Student: How does a minibinder grip a site made largely of loops, where aromatic rings lie among charged side chains? The target is a metallo-beta-lactamase domain-containing protein from Saccharicrinis.

Target sequence: MLKIHALTYNPWQENTYLIAAENGDCIVVDPGCLSDEEQQNLVSYMADNHLKPVRLLNTHLHLDHVFGNRFVCQHYGLSAEAHQADEFWIEQTVPYAAQMGFTLTENPPALKRYLEHDQIIEFGGSTIKVLHVPGHSPGGVALYMEQEGVLIAGDALFRESIGRSDLPGGDFDTLITAIKTHLLTLPDQTVIYSGHGPSSTIAHEKIHNQFL

Starting binder: PSEEAKEEARRRVIEIVMNSEDPDLAYEKFMEYIRELRREGWTGKELNELLTVFRGENFAKFQSFRYFH

Co-folded model of the target and the binder:
């Protein structure tokens, strides 16, 4: 059984997830640790919980989900994996942050491997299914753990909301189609862990999400 | 909704966020307003377009708010 740890970082209150196997190996998802204090907090959390990061995945490559990518890659000797359609965001990170009045010194590191729709990652005696859910960004993915009944949705689907679709590469109709086709068809009791805000369930979003 | 109604809705969304010092309370008021607009016949697309009000300098002022991602 995989266990999900959630750590909230940076001014955007972005949720970083750790997918932990019973042996302590973990997958880091969307590390948002920006400041030195936040980076040290992640390291201390890993040590205190006996976690060893072995992969780094990004649900999408918007700046708040990749603030910690370079630190995680350098400190733990990992490489980032994400969907190819978001790769263009890597070189846009510093300029986009500047447009928002936020100064960054470096873009996140290059991707080493691409995630693809319906890809199965075998981990900790369980499986993680990659679902391509474009529309908030063109390369957005969700990570579905069927055995655990858990979905890491990135910024495609929030509790009672959906991702904005007006940023580069975004498209509302694409996002709605992806959510309805790939996420709302999952079992009703599936727990949703989003890139921001509280958790939800597929059942809850089918009834209460005004954007769907 | 008319363009006038859309402009008024954009102003109301900004007002909701500007009048609250608590991001969670602002989000609850925002979602209450969204539900009201839905009942009035607004589509999900029209509701999602309201998020564009929080860009550039406005977004930087309130960037810690989880509801505009």
């Amino acid at each position: 059984m995989l266990k999900i740890h959630a750590l909230t970082y940076n001014p955007w209150q972005e949720n970083t997830y750790l997918i932990a196997a019973e042996n302590g190996d973990c997958i880091v998802v969307d590390p948002g640790c920006l400041s030195d204090e936040e980076q040290q907090n992640l390291v201390s959390y890993m040590a205190d919980n006996h976690l060893k990061p072995v992969r780094l995945l990004n649900t999408h490559l918007h700046l708040d989900h990749v603030f910690g990518n370079r630190f995680v890659c350098q400190h733990y000797g990992l490489s980032a994996e994400a969907h190819q359609a978001d790769e263009f965001w890597i070189e846009q990170t510093v300029p986009y942050a500047a447009q928002m009045g936020f100064t960054l010194t470096e873009n996140p590191p290059a991707l080493k491997r691409y995630l693809e729709h319906d890809q199965i990652i075998e981990f900790g005696g369980s499986t993680i299914k990659v679902l391509h859910v474009p529309g908030h960004s063109p390369g957005g993915v969700a990570l579905y753990m069927e055995q655990e009944g858990v979905l890491i949705a990135g910024d495609a689907l929030f509790r009672e909301s959906i991702g904005r679709s007006d940023l580069p590469g975004g498209d509302f109709d694409t996002l709605i189609t992806a959510i309805k086709t790939h996420l709302l068809t999952l079992p009703d009791q599936t727990v949703i862990y989003s890139g921001h805000g509280p958790s939800s369930t597929i059942a809850h979003e089918k009834i209460h999400n005004q954007f769907l | 909704p008319s363009e006038e109604a859309k402009e008024e809705a954009r102003r109301r969304v900004i007002e909701i966020v500007m009048n609250s010092e608590d991001p969670d309370l602002a989000y609850e008021k925002f979602m209450e307003y969204i539900r009201e607009l839905r009942r009035e016949g607004w589509t999900g697309k029209e509701l999602n377009e309201l998020l564009t009000v929080f860009r550039g300098e406005n977004f930087a002022k309130f960037q810690s708010f989880r509801y505009f991602h």

Tutor: It has to cover nonpolar surface without stranding polar groups. This binder uses helix 2, helix 3 and its tail loop. All structures and binding changes here are computed predictions, not measurements. Each candidate is made from, and compared with, the incumbent, the best design so far. Residues are the binder's unless I call them the target's.

Student: Is F68Y worth synthesizing for tighter binding?

Tutor: No, it is predicted to bind worse. In the tail, F68 grazes target R164, and tyrosine also brushes target S161 and I162. However, hydrogen bonds from R66 to target Q13 and from H69 to target R164 disappear, which may explain the setback.

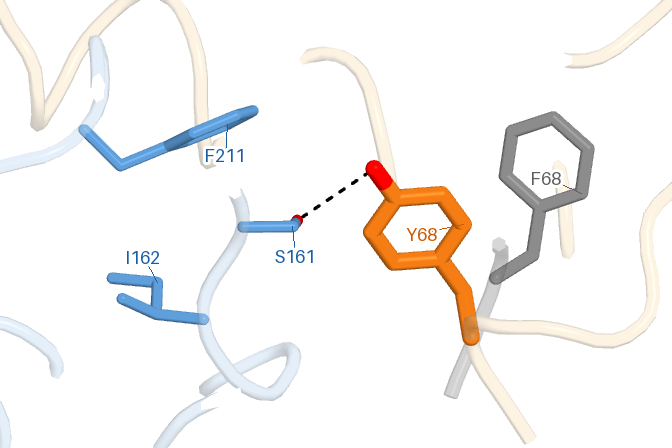
F68Y near target S161, I162 and F211, with the old side chain gray, the new one orange and target residues blue. Throughout, dashed lines are the polar contacts of just the one model drawn; the discussion ignores those that don't recur across predictions.

Student: Does H69V strengthen or weaken the complex?

Tutor: Neither, in the model, so H69 stays. At the tail's tip, valine loses target W12 but keeps the packing against target F158 and H196. The backbone hydrogen bond with target R164, which needs no particular side chain, also survives.

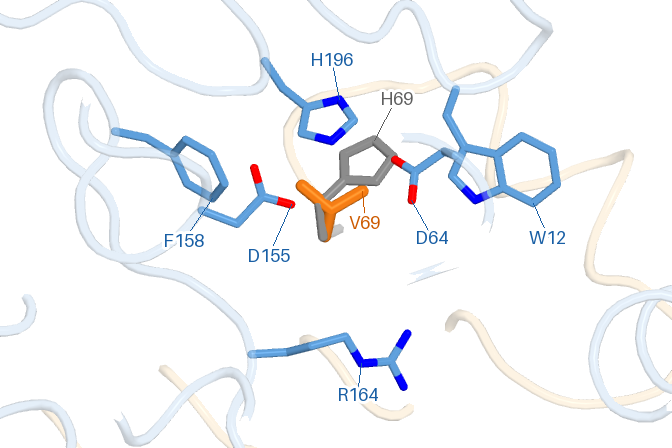
H69V among target W12, F158, R164 and H196.

Student: Does L51F show enhanced affinity over the incumbent?

Tutor: Yes, predicted affinity rises, making this the new incumbent. On helix 3, leucine rests against target R164. Phenylalanine keeps that contact, adds a backbone hydrogen bond to the arginine and reaches target F211. The larger ring plausibly fills the space between them better.

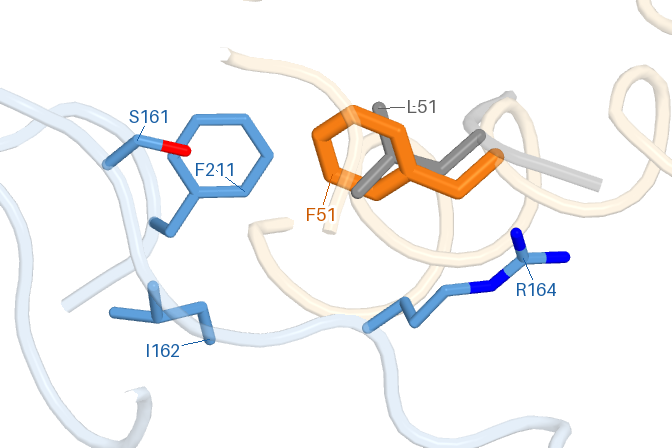
L51F beside target I162, R164 and F211.

Student: Would M18Q be worth making?

Tutor: Probably not; computed binding looks unchanged, and M18 stays. Neither side chain at this helix 1 position makes lasting contact with the target.

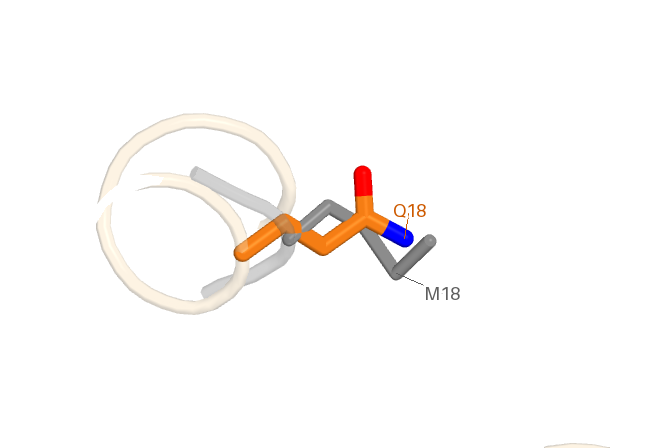
M18Q, with no target residue close enough to draw.

Student: Does F59I tighten or loosen the complex?

Tutor: Neither, by prediction, so it is not kept. F59 on helix 3 lies against target W12 and M100, while the smaller isoleucine reaches only the methionine. A new hydrogen bond from H69 to target H196 may compensate.

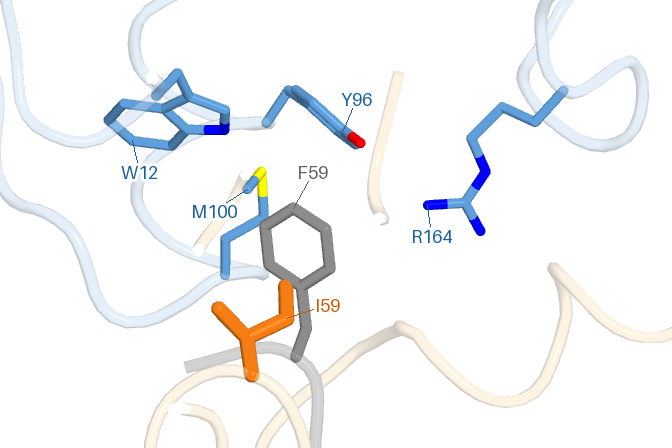
F59I near target W12, Y96 and M100.

Student: Does R55Q with F59L improve affinity?

Tutor: No, modelled affinity is comparable, and the incumbent stands. On helix 3, glutamine gives up R55's salt bridge with target D166 but also removes a positive charge near target R164, so the effects may cancel. L59, like isoleucine, keeps target M100 and loses target W12, which F65 now contacts.

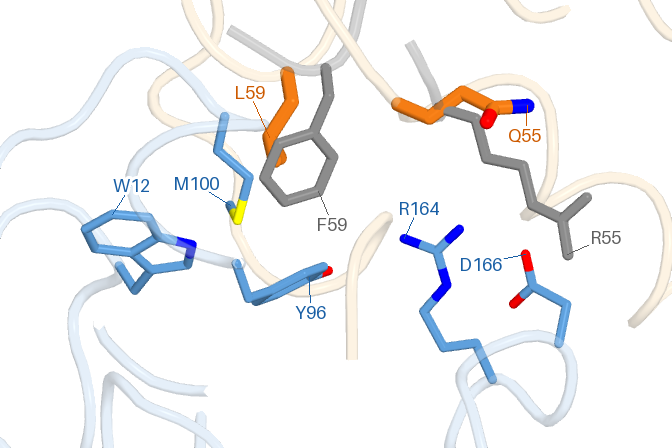
R55Q and F59L near target W12, M100, R164 and D166.

Student: Is K45L with N48E worth synthesizing?

Tutor: No, it is expected to bind far worse. In the incumbent, both helix 3 residues touch target F172. K45 pairs with target D173, and N48 hydrogen-bonds to target S165 and the backbone of target G163. The candidate cannot be placed reliably, so its contacts are unknown. Removing a positive charge and adding a negative one near an aspirate may be the trouble.

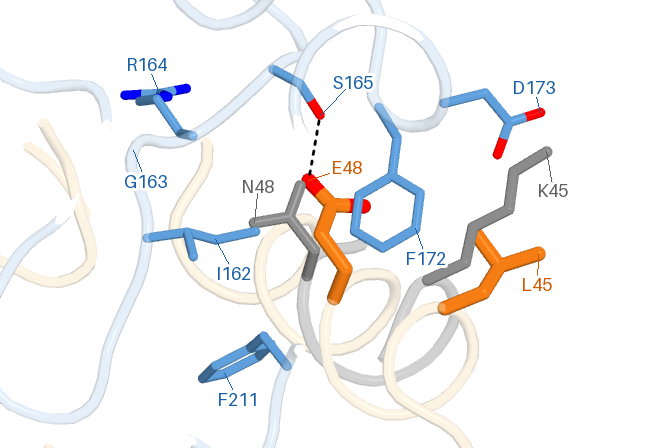
K45L and N48E near target G163, S165, F172 and D173.

Student: Does T52I with F68Y strengthen or weaken the complex?

Tutor: It strengthens it greatly in the prediction, and both mutations join L51F in the incumbent. The binder shifts position. On helix 3, T52 presses against target D166, whereas isoleucine only skims it. Y68 goes beyond phenylalanine's light contact, meeting target M100 and hydrogen-bonding through its backbone to target R164. M31 gains target F211 and F65 gains target P11, although N48 loses its hydrogen bonds.

Since F68Y alone hurts the starting design and T52I is untested alone, neither can take the credit.

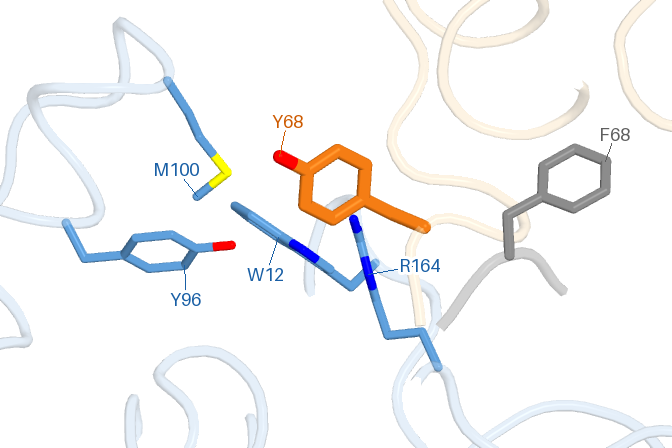
F68Y near target W12, Y96, M100 and R164.

Student: Does N48Q with I52Y enhance affinity?

Tutor: No, predicted affinity falls sharply. N48 now touches only target F172; glutamine adds hydrogen bonds to target G163 and S165 and reaches target F211. Y52 sits more firmly against target D166 than isoleucine does. But K45 loses its salt bridge and M31 loses target F211, suggesting that the extra bulk disturbs the wider fit.

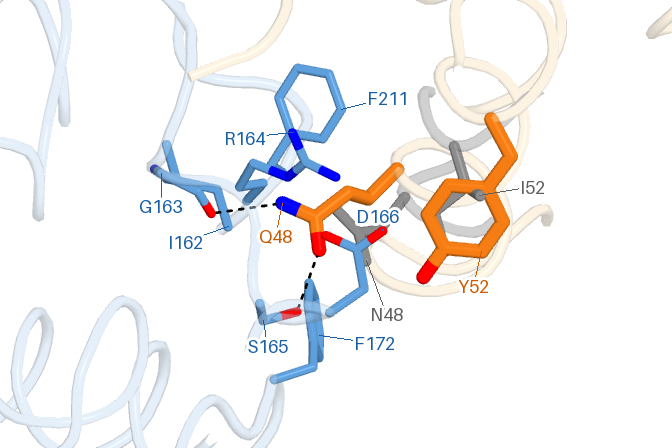
N48Q and I52Y near target G163, S165, D166 and F172.

Student: Is R55E worth making for a tighter grip?

Tutor: No, computed binding is far worse. R55 lies along target R164 despite their like charges. Glutamate forms a salt bridge there but comes near the negative target D166, while F65 loses target P11 and Y68 loses target M100. Repulsion and a rearranged tail may outweigh the new pairing.

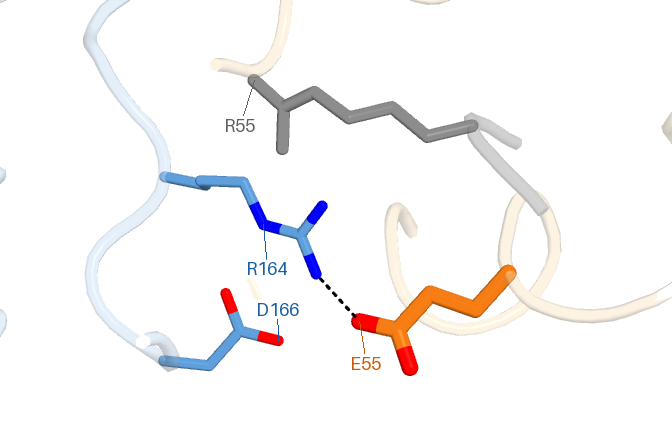
R55E near target R164 and D166, with the old binder laid onto the new pose.

Student: Does N48L make the complex stronger or weaker?

Tutor: Much weaker, the model predicts. Leucine keeps asparagine's contact with target F172 and adds target I162 and F211. Yet, as in the Q48 candidate, K45's salt bridge and R55's packing against target R164 vanish. Perhaps only a compact side chain here lets those neighbours settle.

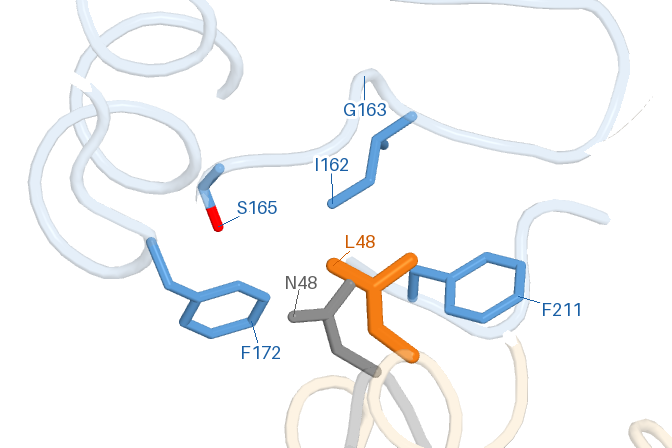
N48L beside target I162, F172 and F211.

Student: Does K45R with A60E beat the incumbent's affinity?

Tutor: No, it is predicted to be comparable, so neither is kept. Arginine reproduces lysine's packing against target F172 and salt bridge with target D173. Position 60, further along helix 3, has no stable target contact either way.

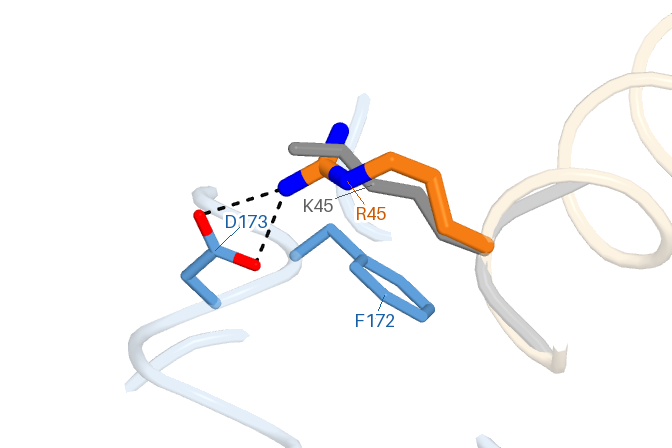
K45R beside target F172 and D173.

Student: Is R38T worth synthesizing?

Tutor: No, weaker binding is expected. From helix 2, R38 hydrogen-bonds to the backbone of target Q210 and L212. Threonine still touches that glutamine but seems too short to make those bonds. M31 and L47 also lose target F211.

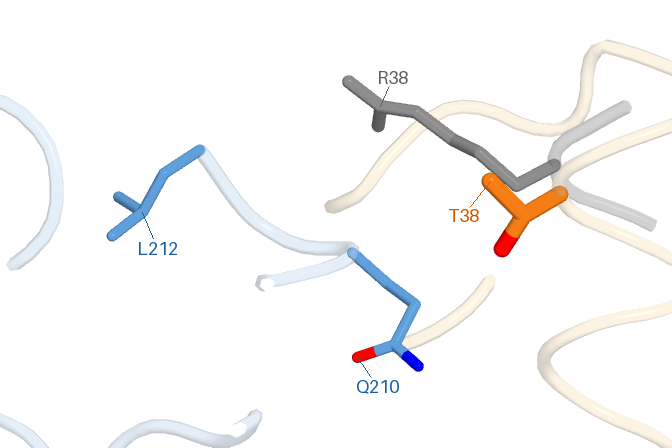
R38T near target Q210 and L212.

Student: Does I34F with L47V strengthen or weaken binding?

Tutor: It weakens it, by prediction. On helix 2, F34 keeps isoleucine's contact with target Q210 and adds target F211. On helix 3, L47 touches both, but the shorter valine holds neither. M31 and R38 lose contacts too. Either mutation could be responsible.

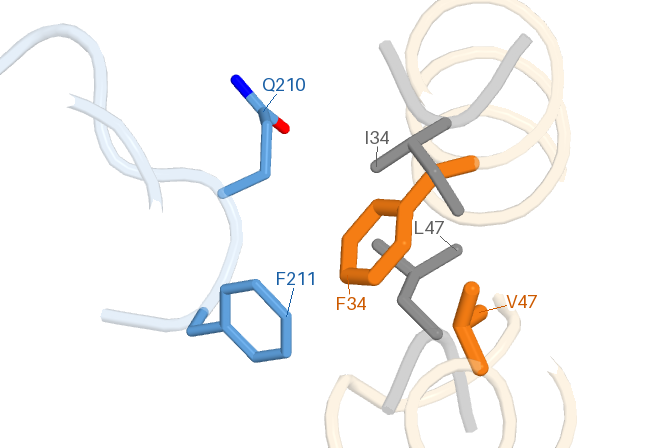
I34F and L47V around target Q210 and F211.

Student: Does K45R alone enhance affinity?

Tutor: No, modelled affinity is diminished. Arginine again keeps lysine's contacts with target F172 and D173, although M31 loses target F211. The local contacts explain neither the drop nor the even result alongside A60E.

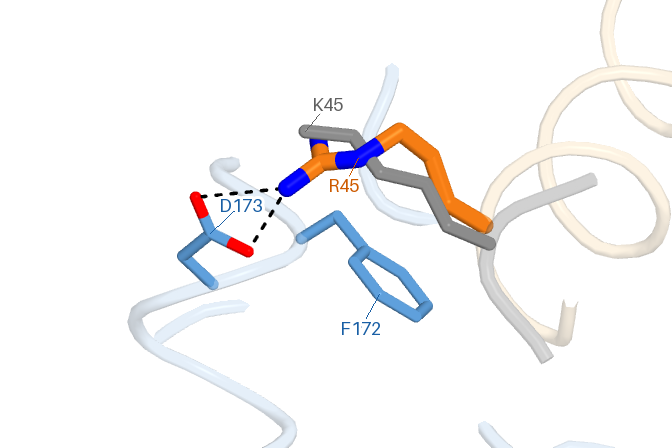
K45R next to target F172 and D173.

Student: Which design comes out best overall?

Tutor: The one carrying L51F, T52I and F68Y. It is predicted to bind far better than the start, with a confidently modelled interface.

Final binder: PSEEAKEEARRRVIEIVMNSEDPDLAYEKFMEYIRELRREGWTGKELNELFIVFRGENFAKFQSFRYYH

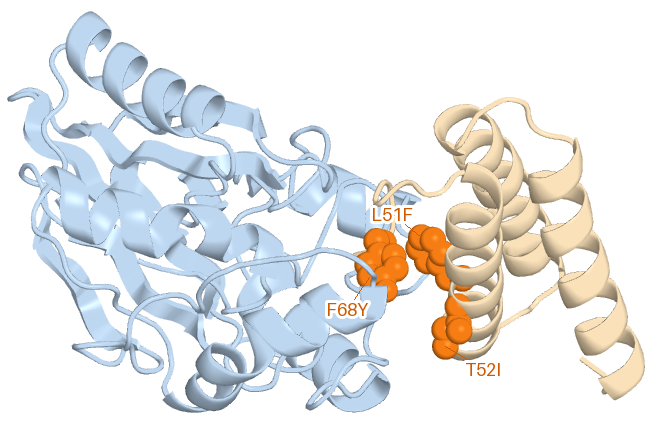
The final complex, with the target pale blue, the binder pale orange and side chains that differ from the start as orange spheres.

Student: So what does this target want from a binder?

Tutor: The predictions favor nonpolar cover for target F211, supplied by M31, L47 and an aromatic ring at 51, the only gain traced to a single mutation. Around that patch they favor long, positive side chains: R38 for the backbone of target Q210 and L212, R35 for target E160, and lysine at 45 for target D173.

They also favor I52 together with Y68. The tail then lays F65 and Y68 against target M100, while its backbone bonds to target R164. Positions 59 and 69 tolerate smaller nonpolar residues, at least before the binder shifts.

Keep the compact asparagine at 48, since every candidate replacing it fares far worse. Avoid a negative charge at 55 and a short side chain at 38, and be wary of local contacts gained at the expense of the surrounding interface.